# Mutating a minibinder against a YbaK domain protein

The target was a YbaK/aminoacyl-tRNA synthetase-associated domain-containing protein from Bacillota.

Target sequence: MEELRILLNNSAVDFEILPNEKPILSVNDALGVYEICETAPTIIIKSEKGYFALLLSGDRDRIDFKQIKKILQCKNVRMASAEEVSEASGFEAGSVPLVGHHLPCVLDQHLLNYPYVYGGVGDANFTLKINPRDLIKVNDIVAEID

Starting binder sequence: MSEYKRRVREEAERIVKEKYGHLSDKAREIIVSTLMEWAMPSPRFEGMTSEEIVNKLLEYAKDEVEDVEKEDQ

This is the structural model for those sequences.
Amino acid sequence: MEELRILLNNSAVDFEILPNEKPILSVNDALGVYEICETAPTIIIKSEKGYFALLLSGDRDRIDFKQIKKILQCKNVRMASAEEVSEASGFEAGSVPLVGHHLPCVLDQHLLNYPYVYGGVGDANFTLKINPRDLIKVNDIVAEID
Amino acid sequence: MSEYKRRVREEAERIVKEKYGHLSDKAREIIVSTLMEWAMPSPRFEGMTSEEIVNKLLEYAKDEVEDVEKEDQ
Repeated sequence: MEELRILLNNSAVDFEILPNEKPILSVNDALGVYEICETAPTIIIKSEKGYFALLLSGDRDRIDFKQIKKILQCKNVRMASAEEVSEASGFEAGSVPLVGHHLPCVLDQHLLNYPYVYGGVGDANFTLKINPRDLIKVNDIVAEID
Repeated sequence: MSEYKRRVREEAERIVKEKYGHLSDKAREIIVSTLMEWAMPSPRFEGMTSEEIVNKLLEYAKDEVEDVEKEDQ
């Protein structure tokens, strides 16, 4: 958490770290706390080219893996297992932060519809509120989906 | 809501074990995680039991499940 605050402050991004009354480990846990369309889950996927982080809008019904394969020019894409999430990101599944995992990212353009989005910080007891336009300043955005 | 998600996950684990018992534990975990990512309470599930919800999620994720099966070969 301290490293995240330092990174975000040094990057001149518009953010706030908010305490949660109850742990948030999924978009479902955020129901009644945040608007689902303003949530930004971070989902780790595995491909033959390595791991990627999907920075998705919580309003997505499902992950369109065909689109992801096409955009990343990958033959094989699937969800990372819990062990793989920990190995690739250094964080536990459900707690992967929007920033600080050091993985190449796919940005969901739906996030850009909002002044702020709400995502993980690596600790289920806190939430990152961040201007989604600032995500490119602090993440390696290698592709975008609409 | 937590109760809803827990019941759906338990049913998903049971059904996936029955249908994909020949796959590795890791493959079944990935399938369950794929189903649960979007198992939000929704009007599309109104009136459904947990079993019916899981079967509907399997329909939605058919291609993704097939990819997991192929990798597990």

Every structure and every effect on binding described here was predicted by computation, not measured.

1. The first design carried K5→E, in helix 1 of the binder. The starting binder could not be placed reliably on the target, so K5 had no contacts to describe. The mutation was expected to help greatly, and this became the best design so far. E5 hydrogen-bonded to target S26, although it also lay near the like-charged D29. A carboxylate is a good hydrogen-bond acceptor, which may have suited this spot, but that contact hardly explained so large a gain.

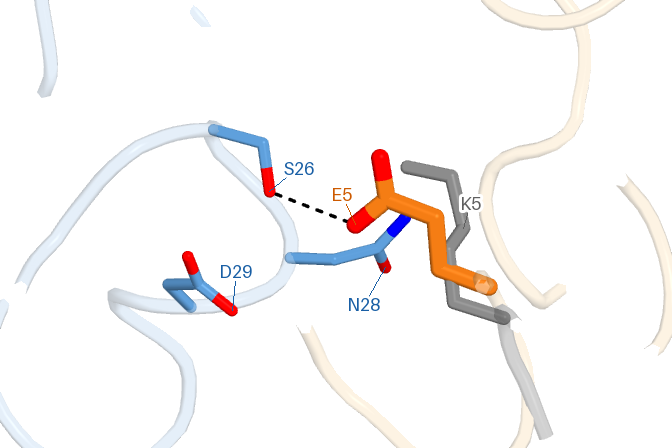
K5→E beside target S26, N28 and D29, with the old side chain in gray, the new one in orange and target residues in blue. Only one of the repeated predictions is pictured each time, with dashes for its possible hydrogen bonds; the text follows the consensus of the predictions, so the two can differ.

2. Next came M40→K in the loop after helix 2, together with Y60→E in helix 3. M40 had rested against target V27 and N28, while Y60 had only grazed target R62. The pair was expected to help, and both were carried forward. K40 hydrogen-bonded to the target backbone at G58 and R60, and E60 lay against target R62 with a backbone hydrogen bond. Binder I30, E37 and W38 also picked up packing contacts. Lysine suits exposed carbonyls and glutamate suits a nearby arginine, so either could have contributed.

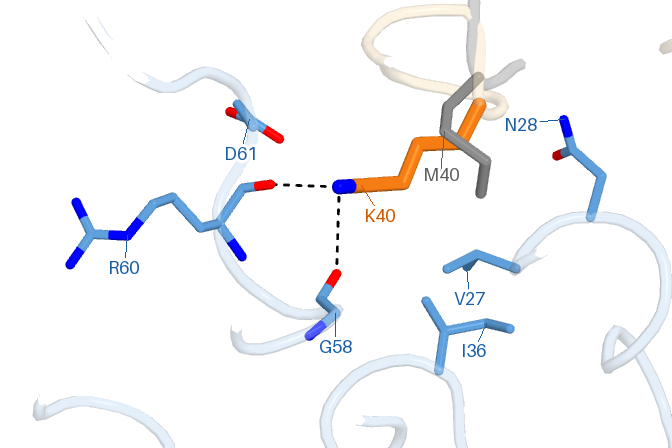
M40→K among target V27, N28, G58 and R60.

3. In helix 2, I30→L altered a residue that sat against target R78, M79 and S81. This was expected to hurt, and I30 stayed. Leucine touched the same residues, but binder E29 lost its hydrogen bond to the backbone of target A82, and binder K26 switched its salt bridge from target E84 to E83. The different branching may have nudged the helix, though with new contacts also forming at binder W38 and R44, the cause was unclear.

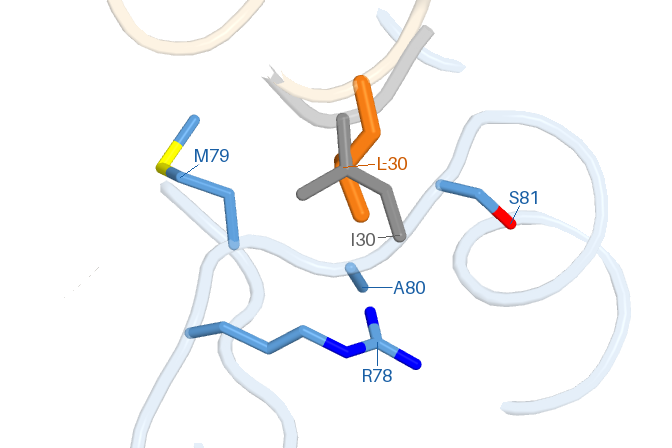
I30→L against target R78, M79, A80 and S81.

4. This design combined K26→H and K40→Y. K26 had touched target S81 and formed a salt bridge with E84, close to the like-charged R78, while K40 had bonded to the backbone of target G58 and R60. Relative to the best design so far, the combination was expected to hurt. H26 only brushed those neighbours, and Y40 kept the R60 bond but traded G58 for packing on target V27. Losing either lysine might have been responsible.

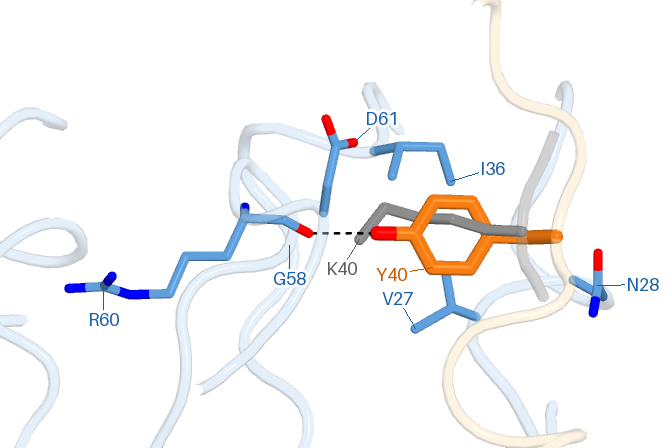
K40→Y with target V27, N28, G58 and R60.

5. P41→Y replaced a binder loop proline that leaned on target L31. It was expected to hurt badly, and the proline was retained. The binder no longer settled into a dependable position, so there were no new contacts to read. Proline restricts the backbone and may have held the loop in shape, or the tyrosine ring may simply have been too large for the site.

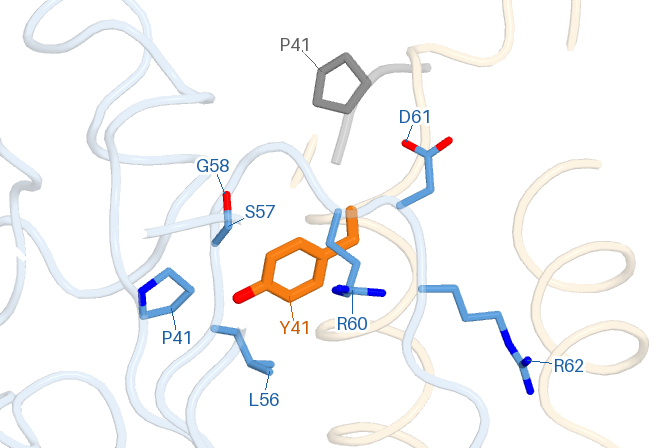
P41→Y laid onto the earlier design's pose, near target L56, G58, R60 and D61.

6. At the binder's N terminus, M1→R changed a residue that made only glancing contact with target D29. The mutation was expected to make little difference and was not kept. R1 found no lasting partner despite the nearby acid, perhaps because the end of the chain was too mobile to hold a salt bridge.

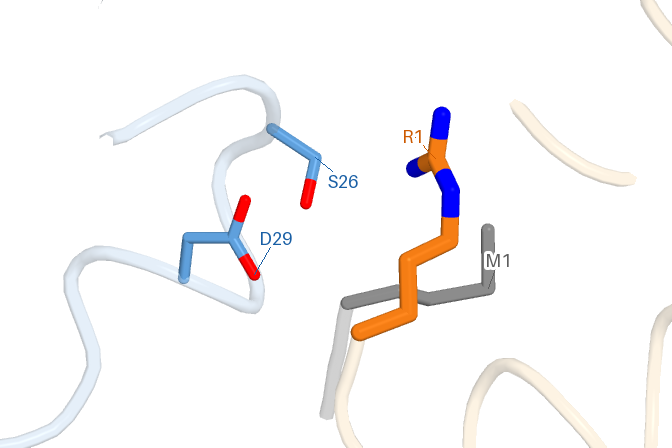
M1→R near target S26 and D29.

7. E29→K in helix 2 was paired with K40→M. Both old side chains had hydrogen-bonded to the target backbone, E29 at A82 and K40 at G58 and R60. Together the mutations were expected to hurt, and neither was adopted. K29 had no stable contact, and M40 lay against target V27, N28 and L31. That packing apparently did not make up for the lost hydrogen bonds, though this design could not apportion the cost.

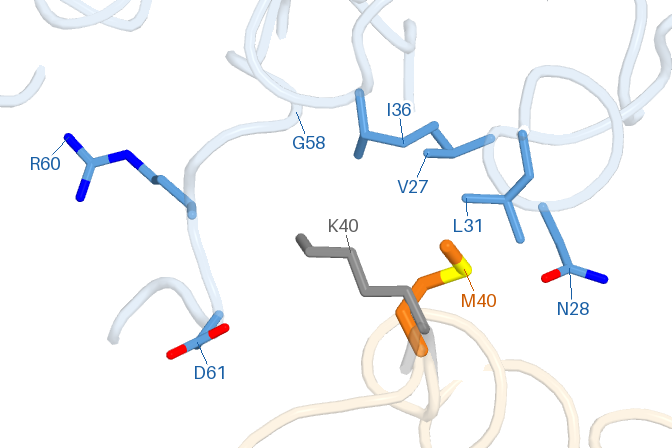
K40→M among target V27, N28, L31, G58 and R60.

8. S33→L changed a helix 2 serine that scarcely reached target M79. This was expected to help a great deal, and it became the best design so far. L33 packed against M79, while binder T34 gained contact with target F65 and binder I30 and E37 gave up packing on target M79 and I43, respectively. The likely reason was that a larger, nonpolar side chain could cover the methionine as a small hydroxyl could not.

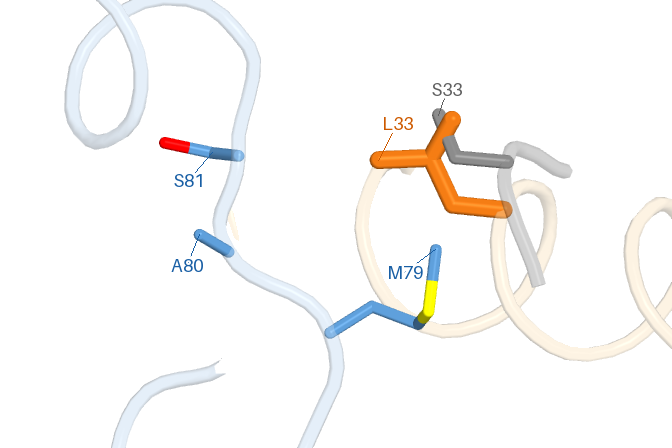
S33→L beside target M79, A80 and S81.

9. In helix 3, D67→A removed an acid that formed a salt bridge with target K69. The change was expected neither to help nor to hurt appreciably, so D67 remained. A67 made no persistent contact, and the salt bridge between binder E64 and target K66 also disappeared. These ion pairs seemed to be worth little, as is common when water can solvate both charges.

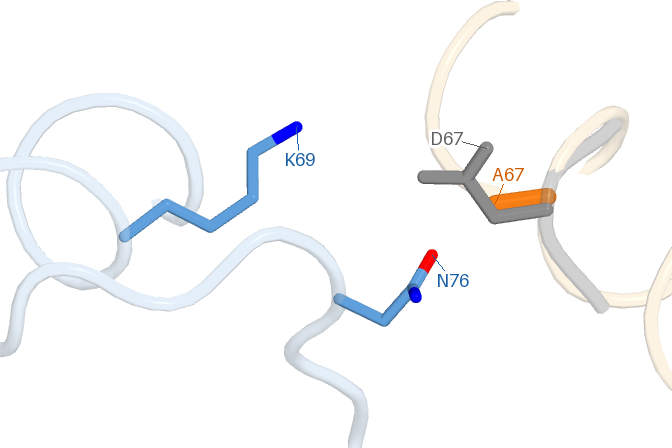
D67→A near target K69 and N76.

10. E29→K was then made alone. In the best design so far, E29 lay against target S81 and hydrogen-bonded to the backbone of A82. Reversing its charge was expected to hurt, and the glutamate stayed. K29 again held on to nothing. Target A82 sat at the start of a helix, where free backbone NH groups favor an acceptor, so the loss probably reflected lysine's inability to fill that role.

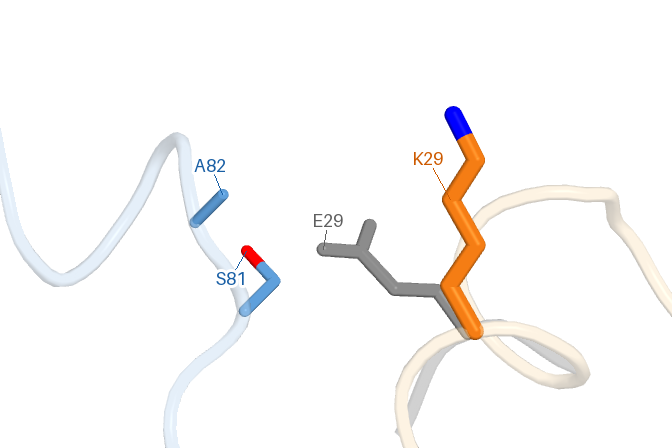
E29→K next to target S81 and A82.

11. W38→Y, in helix 2, came with K40→M. W38 had packed against target R62 and F65 and hydrogen-bonded to the backbone of I63, and K40 had bonded to the backbone of target R60. The two were expected to hurt severely and were dropped. Y38 kept R62 and the I63 bond but lost F65, while M40 merely skimmed target V27, N28 and I36. Binder T34 also left F65, and binder E60 lost its salt bridge with R62. Uncovering F65 and releasing the loop could both have mattered.

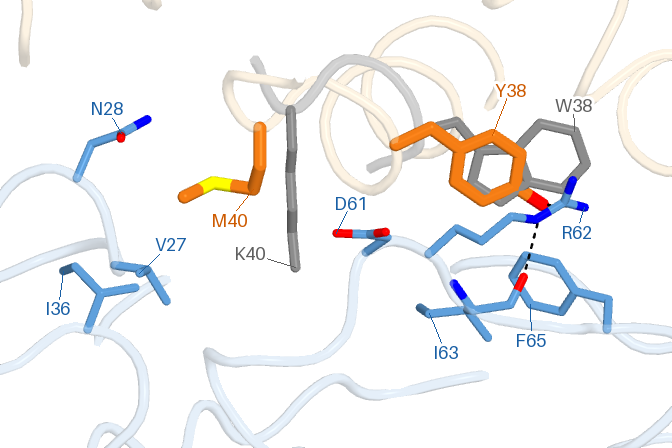
W38→Y and K40→M with target V27, N28, R62, I63 and F65.

12. Another design joined K40→M to E64→H in helix 3. E64 had rested on target F65 and formed a salt bridge with K66, and K40 had held the backbone of target R60. This pairing was expected to hurt, leaving the best design so far unchanged. H64 packed against target F65 and R78, and M40 against target V27. Each position had exchanged a polar interaction for packing, and either exchange might have caused the decline.

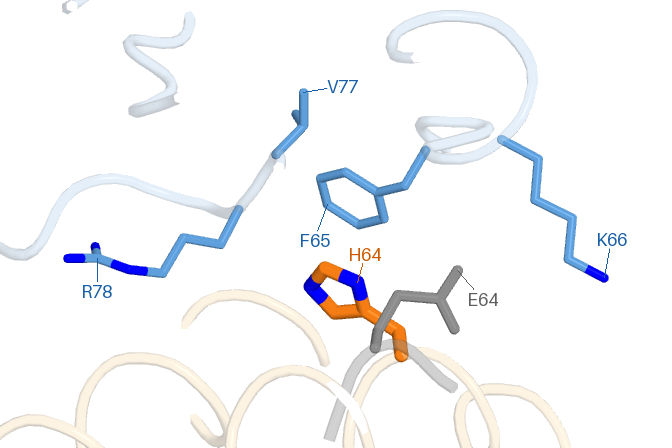
E64→H among target F65, K66, V77 and R78.

13. Near the end of helix 3, E71→W replaced a glutamate that lay along target R78 and formed a salt bridge with it. The tryptophan was expected to hurt and was not retained. W71 spread across target K46, S47, E48, N76 and R78, and binder I30 and V68 gained packing too. The wider footprint apparently counted for less than a complementary charge beside R78.

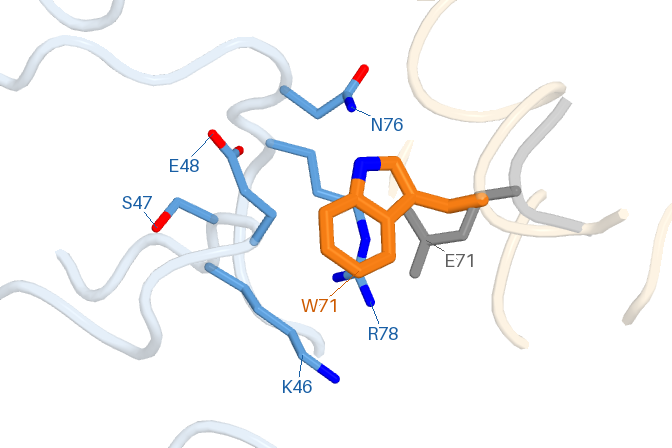
E71→W against target K46, S47, E48, N76 and R78.

14. E64→K changed only the glutamate that touched target F65 and paired with K66. It was expected to hurt, so E64 was kept. K64 still touched F65 and reached the backbone of target V77 with a hydrogen bond. However, the K66 pairing was gone, as were the salt bridges from binder D63 to target K66 and binder D67 to target K69. Since design 9 had tolerated broken salt bridges here, placing a positive charge near these lysines was plausibly the greater problem.

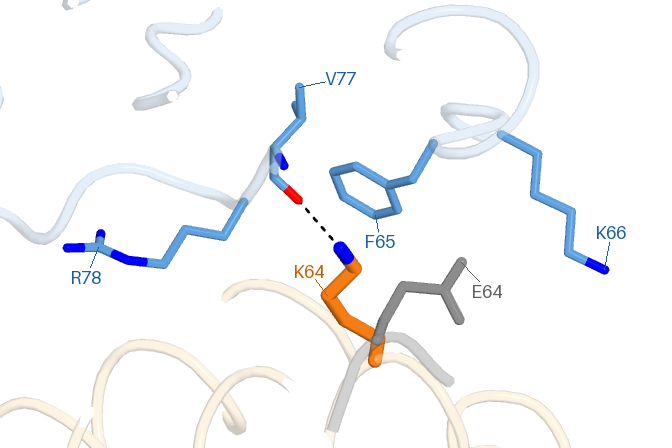
E64→K beside target F65, K66, V77 and R78.

15. K40→N put a shorter, neutral side chain in place of the lysine bonded to the backbone of target R60. On its own, this mutation was expected to hurt, and it was set aside. N40 lay against target V27 without the R60 bond, and binder W38 lost its hydrogen bond to target I63. Asparagine can donate hydrogen bonds too, so lysine's advantage probably came from its reach and charge.

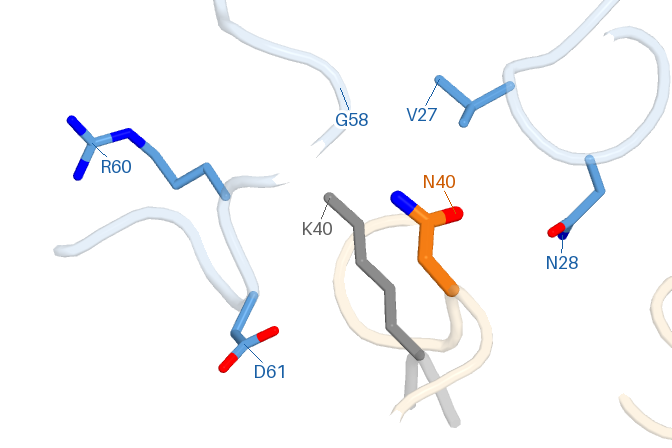
K40→N with target V27, N28, G58 and R60.

16. L33→G and W38→Y were made together in helix 2. L33 had covered target M79, and W38 had contacted target R62, F65 and the backbone of I63. The double mutation was expected to hurt greatly, and both old residues stayed. G33 hardly met M79, while Y38 packed on R62 and I63 and kept the hydrogen bond, but lost F65. Thinner packing at both nonpolar sites was a likely cause, and glycine may also have loosened the helix.

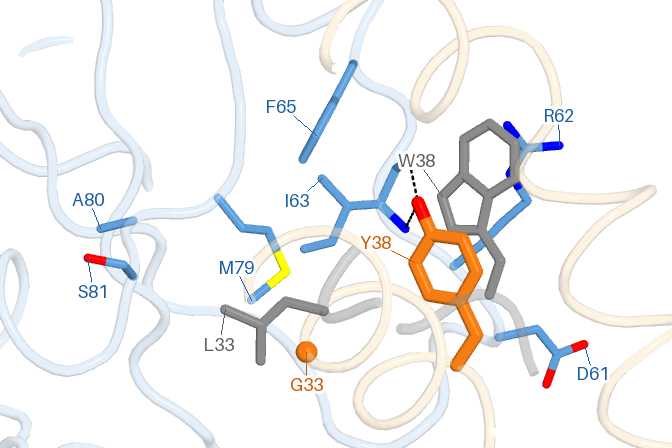
L33→G and W38→Y near target R62, I63, F65 and M79.

17. L33→R placed a long, charged side chain where leucine had rested on target M79. Compared with the best design so far, it was expected to hurt. R33 hydrogen-bonded to the backbone of target A80 and lay against S81, but no longer packed on M79. As with serine, a polar residue seemed a poorer match for the methionine, even with a new hydrogen bond.

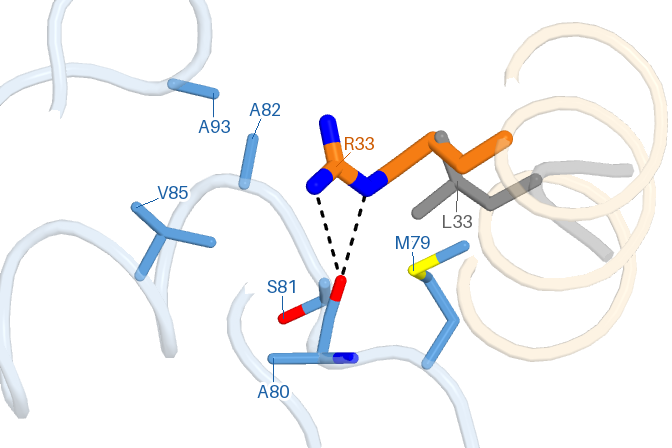
L33→R among target M79, A80, S81 and A82.

The best design overall was design 8, carrying K5→E, S33→L, M40→K and Y60→E. Together these were expected to help greatly relative to the start, and the interface was predicted with confidence.

Final binder sequence: MSEYERRVREEAERIVKEKYGHLSDKAREIIVLTLMEWAKPSPRFEGMTSEEIVNKLLEEAKDEVEDVEKEDQ

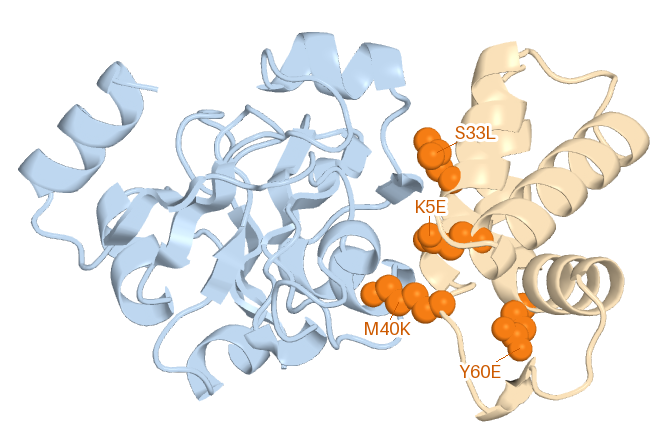
The final complex, with the target in pale blue, the binder in pale orange and the side chains that differ from the start as orange spheres.

Against this target, the predictions favored a helix 2 with substantial nonpolar side chains: leucine at 33 on target M79, and isoleucine rather than leucine at 30 against target R78 and S81. Tryptophan at 38 also appeared preferable, reaching target F65 as well as R62 and I63, although tyrosine was only tried alongside other mutations. Around this core they favored specific polar partners, namely glutamate at 5 near target S26 and N28, glutamate at 29 for the backbone of target A82, and lysine at 40 for the backbone of target R60, with proline following at 41.

On helix 3, the predictions favored acids facing the target's basic residues, especially binder E64 by target K66 and binder E71 by target R78. Binder E60 by target R62 fitted that pattern but was never tested alone, and binder D67 seemed dispensable. The choices they argued against were lysine at binder positions 5, 29 or 64, a small or charged residue at 33, losing the lysine at 40, and a bulky aromatic at 41 or 71, even where the replacement touched more of the target.